Reading a nanobody's contacts with a helix-turn-helix protein

The surface that matters here is a patch made of helix faces and the loops beside them. It offers a mixture: greasy side chains, small polar ones, a lysine or two, and acids. It belongs to a helix-turn-helix protein from Oscillospiraceae, a kind of fold best known for gripping DNA, and the chain shown may be one domain of a longer protein. The binder covering it is a nanobody, a single antibody domain that reaches its target mostly through three loops, CDR1, CDR2 and CDR3. Both chains are numbered sequentially from their first residue.

The target chain: MRAYLVELRKKHDLSQQDVADYVGISRQYYNAIENGIRQKKMDVTLITKFADLFKTSLQRICDAESEWQDENQ

The starting nanobody: QVQLVESGGGLVQAGGSLRLSCVVSGSFSSFIAAGWYRQAPGKQRELVAAINYLDDIAYVDSVKGRFTISKDNAKKTVYLQMNSLKPEDTADYFCNLVYYGGRLKDVWGQGTQVTVSS

This is the structural model for those sequences.
Amino acid sequence: MRAYLVELRKKHDLSQQDVADYVGISRQYYNAIENGIRQKKMDVTLITKFADLFKTSLQRICDAESEWQDENQ
Amino acid sequence: QVQLVESGGGLVQAGGSLRLSCVVSGSFSSFIAAGWYRQAPGKQRELVAAINYLDDIAYVDSVKGRFTISKDNAKKTVYLQMNSLKPEDTADYFCNLVYYGGRLKDVWGQGTQVTVSS
């Protein structure tokens, strides 16, 4: 599970559907990303969209993803 | 059609420097983001550095302080300056461009090989 995405989403009072709509994907696919089932490697499209939506830096999203990958590799 | 051509790879000794270029051709409505990725033999492609439309930048830990991503909008080029190169930096380096061209799209270059000898 990508806990940093759950924490950021809830901090901004957003549903999974709200994030999915912003990114341009299905809620089901976003749920799979959030649960670590899909998107084993994050890409520049997603980190840009997440940084924009959650009003944070690209570097902070990149760092959080690296921590998640280190814990789940 | 948007296309990317990487160049600047080669053989270099450890401690050396290389500058990669990713030249964008074609037209699109808006630049969204660009990234440099690398793929070593037997490994998955991984993000190395990213820059977005706000000039916000991210690096992975293994290259922080050594690599610099930049862009030149007039030349439609994304750069990766690689300093203090190490043998573990040996990989194929790929550029990825994210843009709007009617819808959100991305495109990859064919890659440029960087080989760092000890």
């Amino acid at each position: 599970m990508r806990a940093y995405l759950v924490e950021l989403r809830k901090k901004h009072d957003l549903s999974q559907q709200d994030v999915a709509d912003y990114v341009g994907i299905s809620r089901q696919y976003y749920n799979a990303i959030e649960n670590g089932i899909r998107q084993k490697k994050m890409d520049v499209t997603l980190i840009t969209k997440f940084a924009d939506l959650f009003k944070t830096s690209l570097q902070r999203i990149c760092d959080a993803e690296s921590e998640w990958q280190d814990e789940n590799q | 059609q948007v296309q990317l051509v990487e160049s600047g790879g080669g053989l270099v000794q450890a401690g050396g420097s290389l500058r990669l270029s990713c030249v964008v051709s074609g037209s699109f409505s808006s630049f969204i983001a660009a990234g440099w990725y690398r793929q070593a033999p037997g490994k998955q492609r991984e993000l190395v550095a990213a820059i977005n439309y706000l000039d916000d930048i991210a690096y992975v830990d293994s290259v922080k302080g050594r690599f610099t991503i930049s862009k030149d909008n007039a030349k439609k080029t994304v750069y990766l300056q690689m300093n203090s190169l190490k043998p573990e930096d040996t990989a194929d380096y790929f550029c990825n461009l994210v843009y709007y061209g009617g819808r959100l799209k991305d495109v990859w270059g064919q890659g440029t090989q960087v080989t760092v000898s000890s």

Structures and outcomes alike come from a prediction model; they are reasonable guesses, not measurements.

In the starting model, CDR1 places the binder's A33 against the target's T48. CDR2 does much of the covering: N52 lies on L58, Y53 meets D52, D56 hydrogen-bonds to the backbone of L58, and A58 nestles among L58, Q59 and C62. From CDR3, V98 rests on T45. In the framework, Y37 hydrogen-bonds to the backbone of V44, and K64 pairs with the acid D63, while the binder's own D61 sits near that same acid. This design is the first incumbent, and each variant is compared with the incumbent of its moment.

What happens when two neighbors in CDR2 become asparagine, I57N/A58N? In the incumbent, I57 only grazes L58 and Q59, while A58 lies snugly against L58, Q59 and C62.
Prediction: binding is far weaker, and the incumbent stays. The model no longer settles on a placement for either residue. Asparagine is larger and more polar than alanine, which may suit the A58 site poorly, but the pair cannot be separated here.

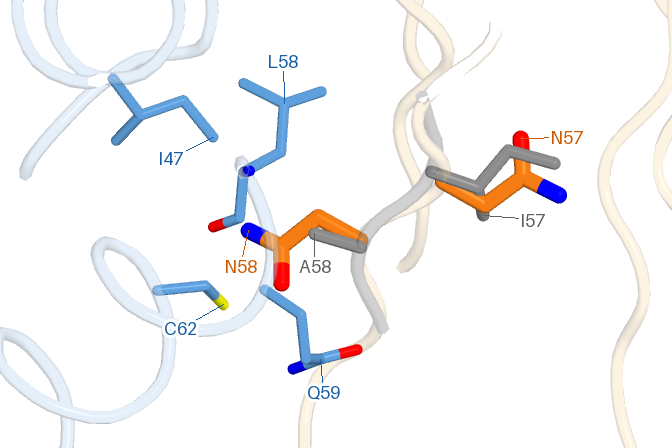
The replacements I57N and A58N, new side chains orange and old ones gray, laid onto the earlier pose beside the target's I47, L58, Q59 and C62 in blue. In every panel, a dashed line is a polar contact in that particular model; the text follows the consensus of the predictions, so the two can differ.

Does the edge of the interface notice charge? The next variant is I57R/L104H. I57 grazes L58 and Q59; L104, in CDR3, brushes T45 and K49.
Prediction: binding is about the same, so the incumbent stays. R57 still grazes L58 and Q59, and H104 keeps only T45. Elsewhere Y53 loses its contact with D52, yet V98 gains V44. Side chains that touch so lightly may simply have little to lose.

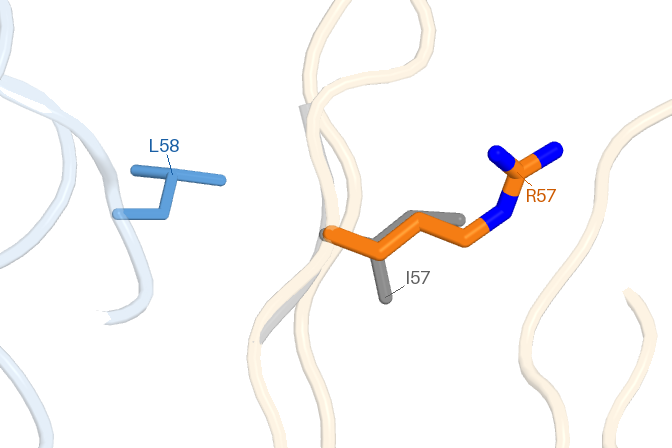
The replacement I57R near the target's L58.

Now take I51A/Y100W, one side chain shrinking in CDR2 and another growing in CDR3. I51 skims L58, and Y100 skims K49. Which way does the balance tip?
Prediction: weaker binding, and no change of incumbent. A51 still skims L58, but W100 has no steady contact with the target, and both A33 and V98 lose their hold on T48 and T45. The smaller alanine may fill its place less well, though the pair leaves the blame open.

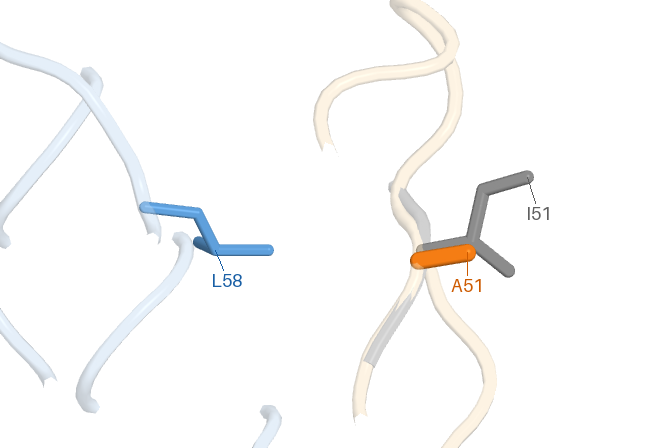
The replacement I51A near the target's L58.

Can a residue that holds on through its backbone change its side chain freely? In I57T/Y59W, Y59 starts with a backbone hydrogen bond to Q59, and I57 with its light touch on L58 and Q59.
Prediction: binding holds level, and the incumbent stays. W59 keeps the backbone bond and T57 the light touch. K64 loses its salt bridge with D63 without a visible cost. Tryptophan, like tyrosine, is large and aromatic, which may be why the exchange passes quietly.

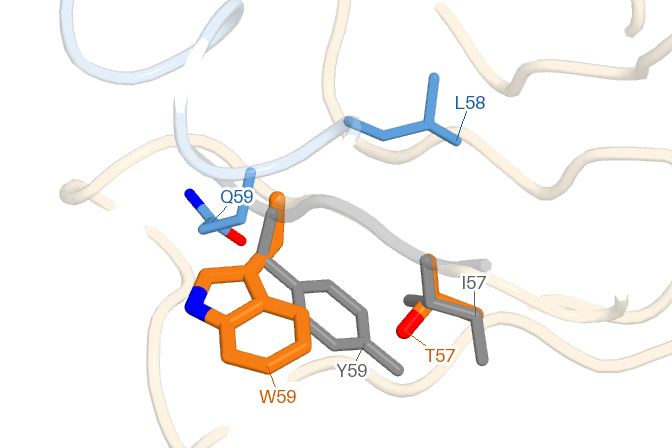
The replacements Y59W and I57T near the target's L58 and Q59.

What if I57T comes instead with a change in CDR1, as S29D/I57T? S29 has no steady contact with the target, and I57 is still the grazing residue just described.
Prediction: binding is stronger, and this variant becomes the incumbent. D29 still touches nothing steadily, and T57 grazes as I57 did. L47 now rests on V44, while D56 lets go of S57. These contacts do not explain the gain, and neither replacement can claim it alone.

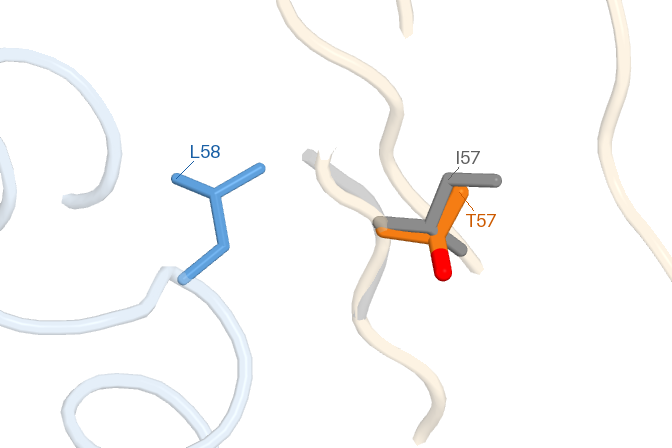
The replacement I57T near the target's L58.

With D29 and T57 in place, turn to I32Y in CDR1. I32 merely brushes T48. What does a tyrosine do there?
Prediction: binding is stronger again, and I32Y joins the incumbent. Y32 lies firmly against T48 and K49. Around it, N52 gains T48, Y37 gains D43, and A33 moves from T48 to V44, while V98 loosens from T45. A likely reason is size: the broad aromatic ring covers more of the target than isoleucine does.

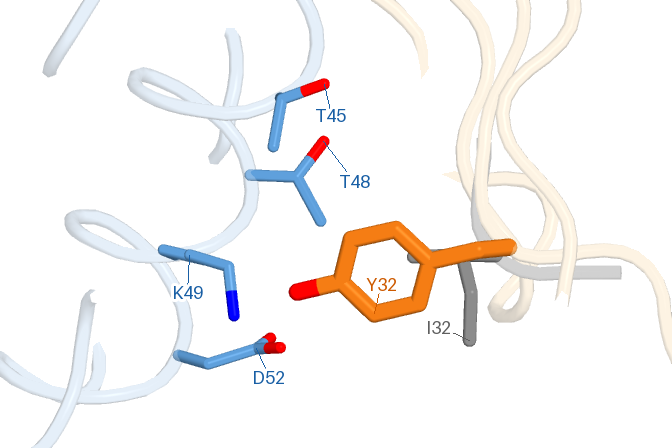
The replacement I32Y beside the target's T45, T48, K49 and D52.

Is there room for more bulk two positions along? The variant is A34L, where A34 just reaches V44.
Prediction: no real change in binding, so the incumbent stays. L34 reaches V44 as faintly as before, and the added size appears to find no new partner on the target.

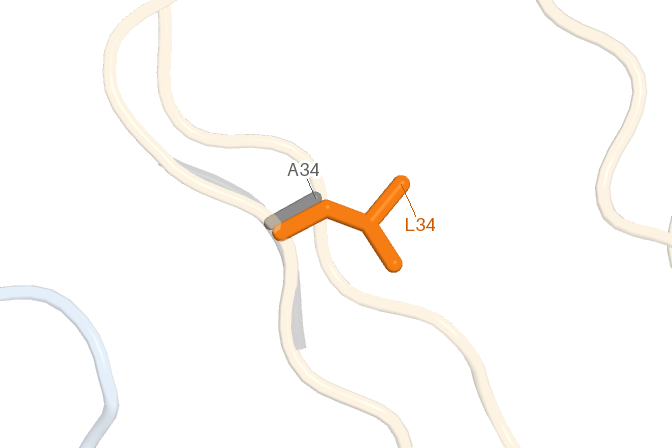
The replacement A34L, with no target residue close enough to be drawn.

If alanine at 58 already touches L58, Q59 and C62, would a phenylalanine touch them better? This variant is A58F alone.
Prediction: far weaker binding, and the incumbent stays. F58 does lie against the same residues, and Y32 even gains a hydrogen bond to D52. The listed contacts therefore do not show the problem; crowding by the much larger ring is a plausible guess.

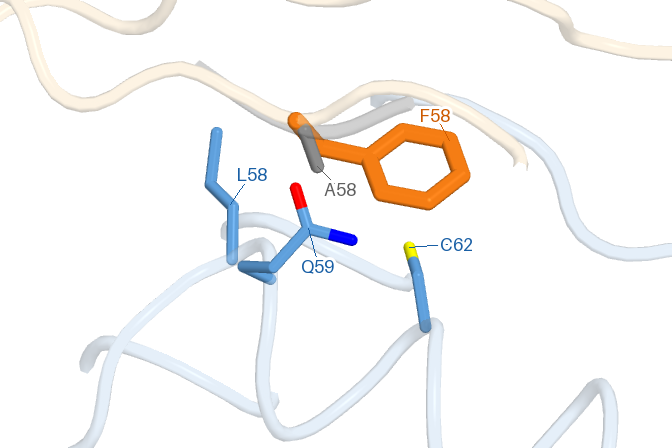
The replacement A58F against the target's L58, Q59 and C62.

How much depends on the tip of CDR1? In Y32N/A33G, Y32 starts against T48 and K49, and A33 against V44.
Prediction: weaker, with the incumbent unchanged. N32 makes a hydrogen bond to T48 but leaves K49, and G33 only skims V44 and T48. V98 picks up V44 and T45, while N52 and Y53 drop T48. Losing the aromatic ring may matter, though the glycine arrives at the same time.

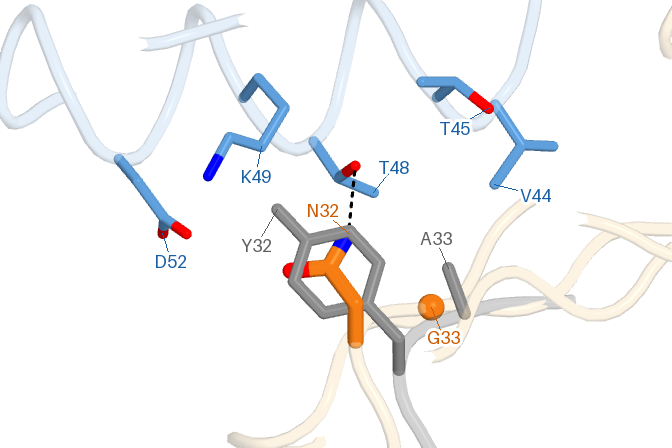
The replacements Y32N and A33G beside the target's V44, T45, T48, K49 and D52.

Would a positive charge suit the neighborhood of the acid D52? In Y53K/A58F, Y53 begins against T48 and D52, with a hydrogen bond to D52, and A58 begins in its usual place by L58, Q59 and C62.
Prediction: binding is far weaker, and the incumbent stays. Neither new residue is placed with confidence. Since A58F alone does equally badly, the lysine's share cannot be read from this pair.

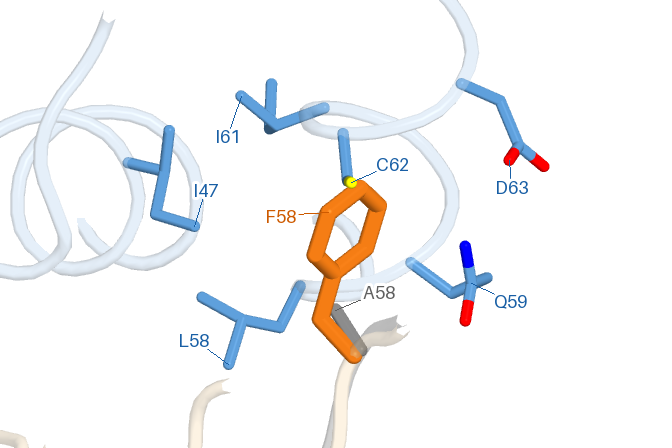
The replacement A58F laid onto the earlier pose, near the target's I47, L58, Q59, I61, C62 and D63.

What does D56 contribute? It lies on L58 and its side chain hydrogen-bonds to that residue's backbone. The variant D56L puts a greasy side chain of similar size there.
Prediction: weaker binding; the incumbent keeps its place. L56 only grazes L58, and the hydrogen bond is gone, as leucine has no polar group to make one. Contacts from A33, Y37 and N52 slip as well.

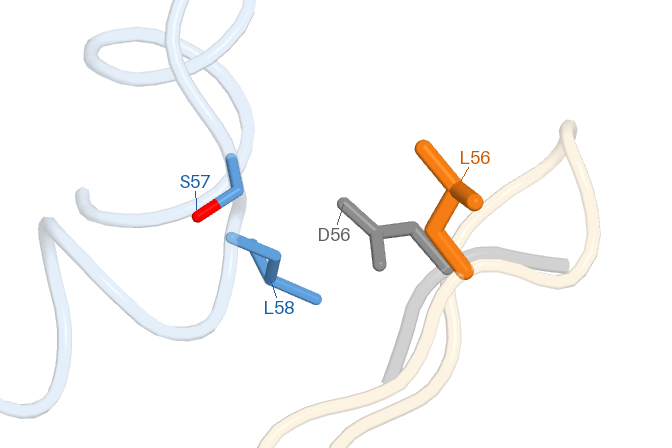
The replacement D56L near the target's S57 and L58.

And if D56 changes together with Y53, as Y53M/D56Y? Y53 holds T48 and D52, and D56 holds L58.
Prediction: far weaker, so the incumbent stays. M53 finds no steady contact, and Y56 only skims L58. Y32 gains a hydrogen bond to D52, which evidently does not make up for the rest. Loss of polar partners is a fair inference, but the two replacements share it.

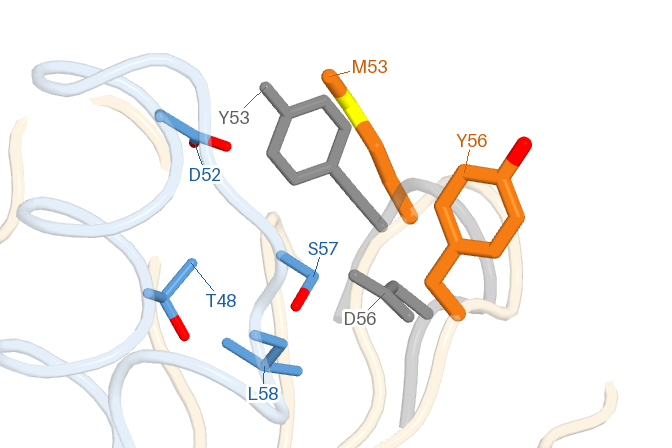
The replacements Y53M and D56Y near the target's T48, D52, S57 and L58.

Return to Y59, which bonds to Q59 through its backbone. Does Y59P disturb that?
Prediction: binding is weaker, and the incumbent stays, although P59 keeps the same backbone bond. Nearby, V60 gains C62, while N52 and Y53 lose T48. The contacts offer no clear cause; the loss of a large aromatic side chain is one possibility.

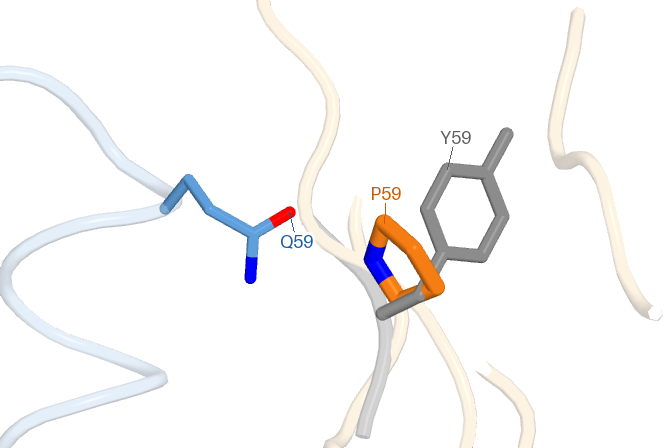
The replacement Y59P near the target's Q59.

Next, Y59T/V98R. Y59 has its backbone bond to Q59, and V98, in CDR3, lightly touches V44 and T45. Can both positions change character at once?
Prediction: far weaker binding, no new incumbent, and no trustworthy placement for either residue. A large charged arginine may sit badly beside the greasy V44, but the threonine could be responsible too.

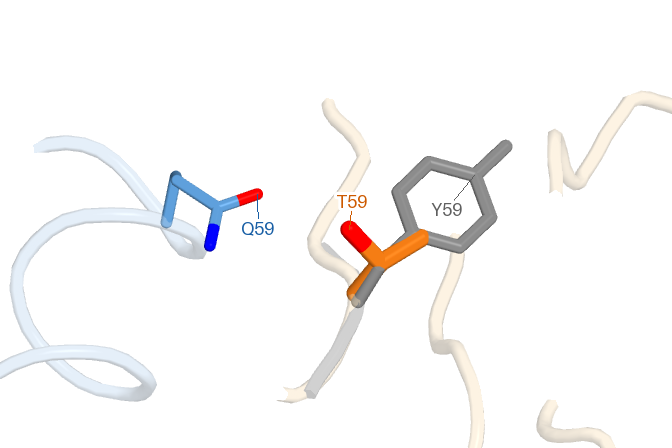
The replacement Y59T near the target's Q59.

Is a flexible side chain easier to fit at 58 than a ring? The variant is Y53V/A58M, with Y53 starting on T48 and D52, and A58 on L58, Q59 and C62.
Prediction: weaker, and the incumbent holds. M58 keeps all its old neighbors and adds I47, but V53 has no steady contact. Extra bulk at 58 and the lost polar group at 53 are both candidates, and this pair cannot choose between them.

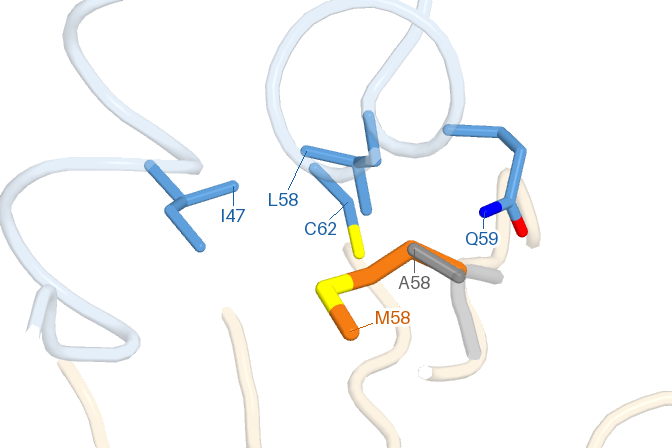
The replacement A58M against the target's I47, L58, Q59 and C62.

Which part of Y32 matters, the ring or its hydroxyl? Y32F keeps the ring and removes the hydroxyl, starting from a tyrosine set against T48 and K49.
Prediction: binding is about the same, and the incumbent stays. F32 lies on T48 and K49 as before and reaches T45 too. The ring seems to be what counts.

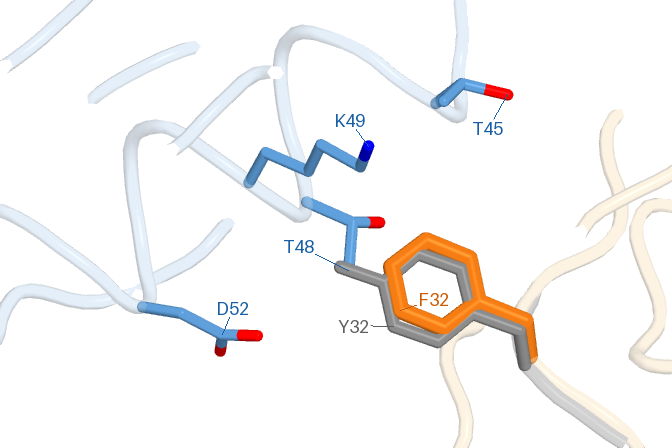
The replacement Y32F beside the target's T45, T48, K49 and D52.

V98 touches V44 and T45 only lightly. Does V98H improve on that?
Prediction: weaker binding, so the incumbent remains. Yet H98 lies closely on both residues and adds a hydrogen bond to T45, while Y37 loses D43. More contact is not the same as better binding; a polar ring may suit the greasy V44 less well than valine.

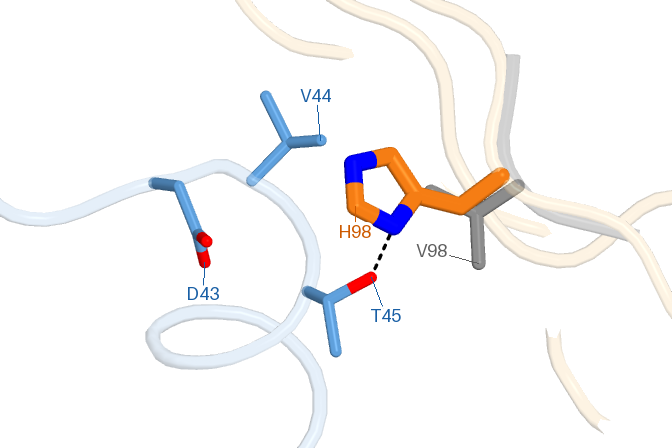
The replacement V98H near the target's D43, V44 and T45.

Last, A33P. The alanine sits against V44, in the middle of CDR1. Will proline serve?
Prediction: binding is far weaker, and the incumbent stays. The model gives no dependable position for P33. Proline is bulkier than alanine, which may be too much for this spot.

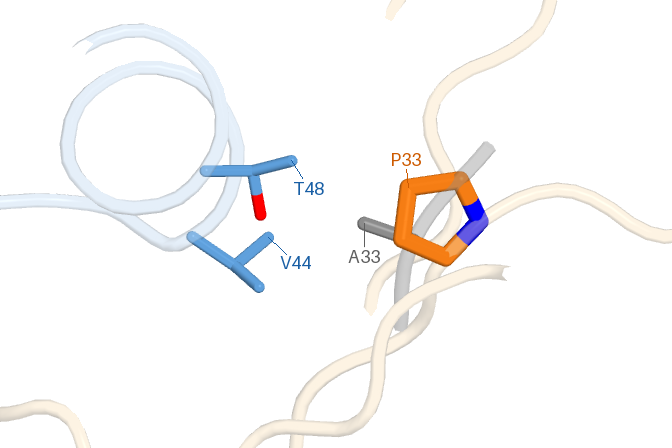
The replacement A33P laid onto the earlier pose, near the target's V44 and T48.

The best design is therefore the incumbent carrying S29D, I57T and I32Y, with predicted binding far stronger than the starting design's.

The final nanobody: QVQLVESGGGLVQAGGSLRLSCVVSGSFDSFYAAGWYRQAPGKQRELVAAINYLDDTAYVDSVKGRFTISKDNAKKTVYLQMNSLKPEDTADYFCNLVYYGGRLKDVWGQGTQVTVSS

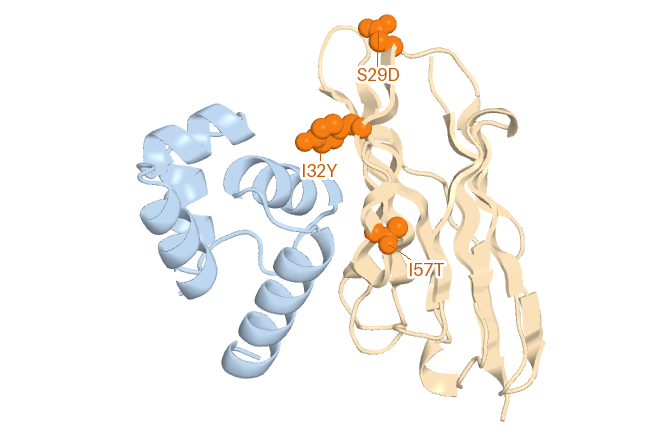
The whole final complex, target pale blue and binder pale orange, with the side chains that differ from the start as orange spheres.

What does this target want from a binder? At 32, the predictions favor an aromatic ring over T48 and K49: tyrosine improves on isoleucine, and phenylalanine matches it. At 33 they favor a small alanine near V44; proline alone is costly, while glycine was seen only alongside Y32N. At 58 they again favor alanine, tucked among L58, Q59 and C62. Phenylalanine alone does great harm there, and asparagine and methionine appear only in weaker pairs.

At 56, the predictions favor an aspartate that can hydrogen-bond to the backbone of L58. At 98, they favor valine over histidine, with arginine doubtful because it came with Y59T. Tyrosine at 53, facing T48 and D52, looks worth keeping, but every change there came with another, and one variant lost the D52 contact without a predicted penalty. At 59, proline weakens predicted binding even with the backbone bond intact, whereas tryptophan, paired with I57T, does not.

Positions 34 and 57 look more forgiving, though I57N appears in a poor pair. The benefit of S29D with I57T remains unassigned. Above all, the predictions favor avoiding bulk where alanine already fits, and they warn against judging a replacement by its contacts alone.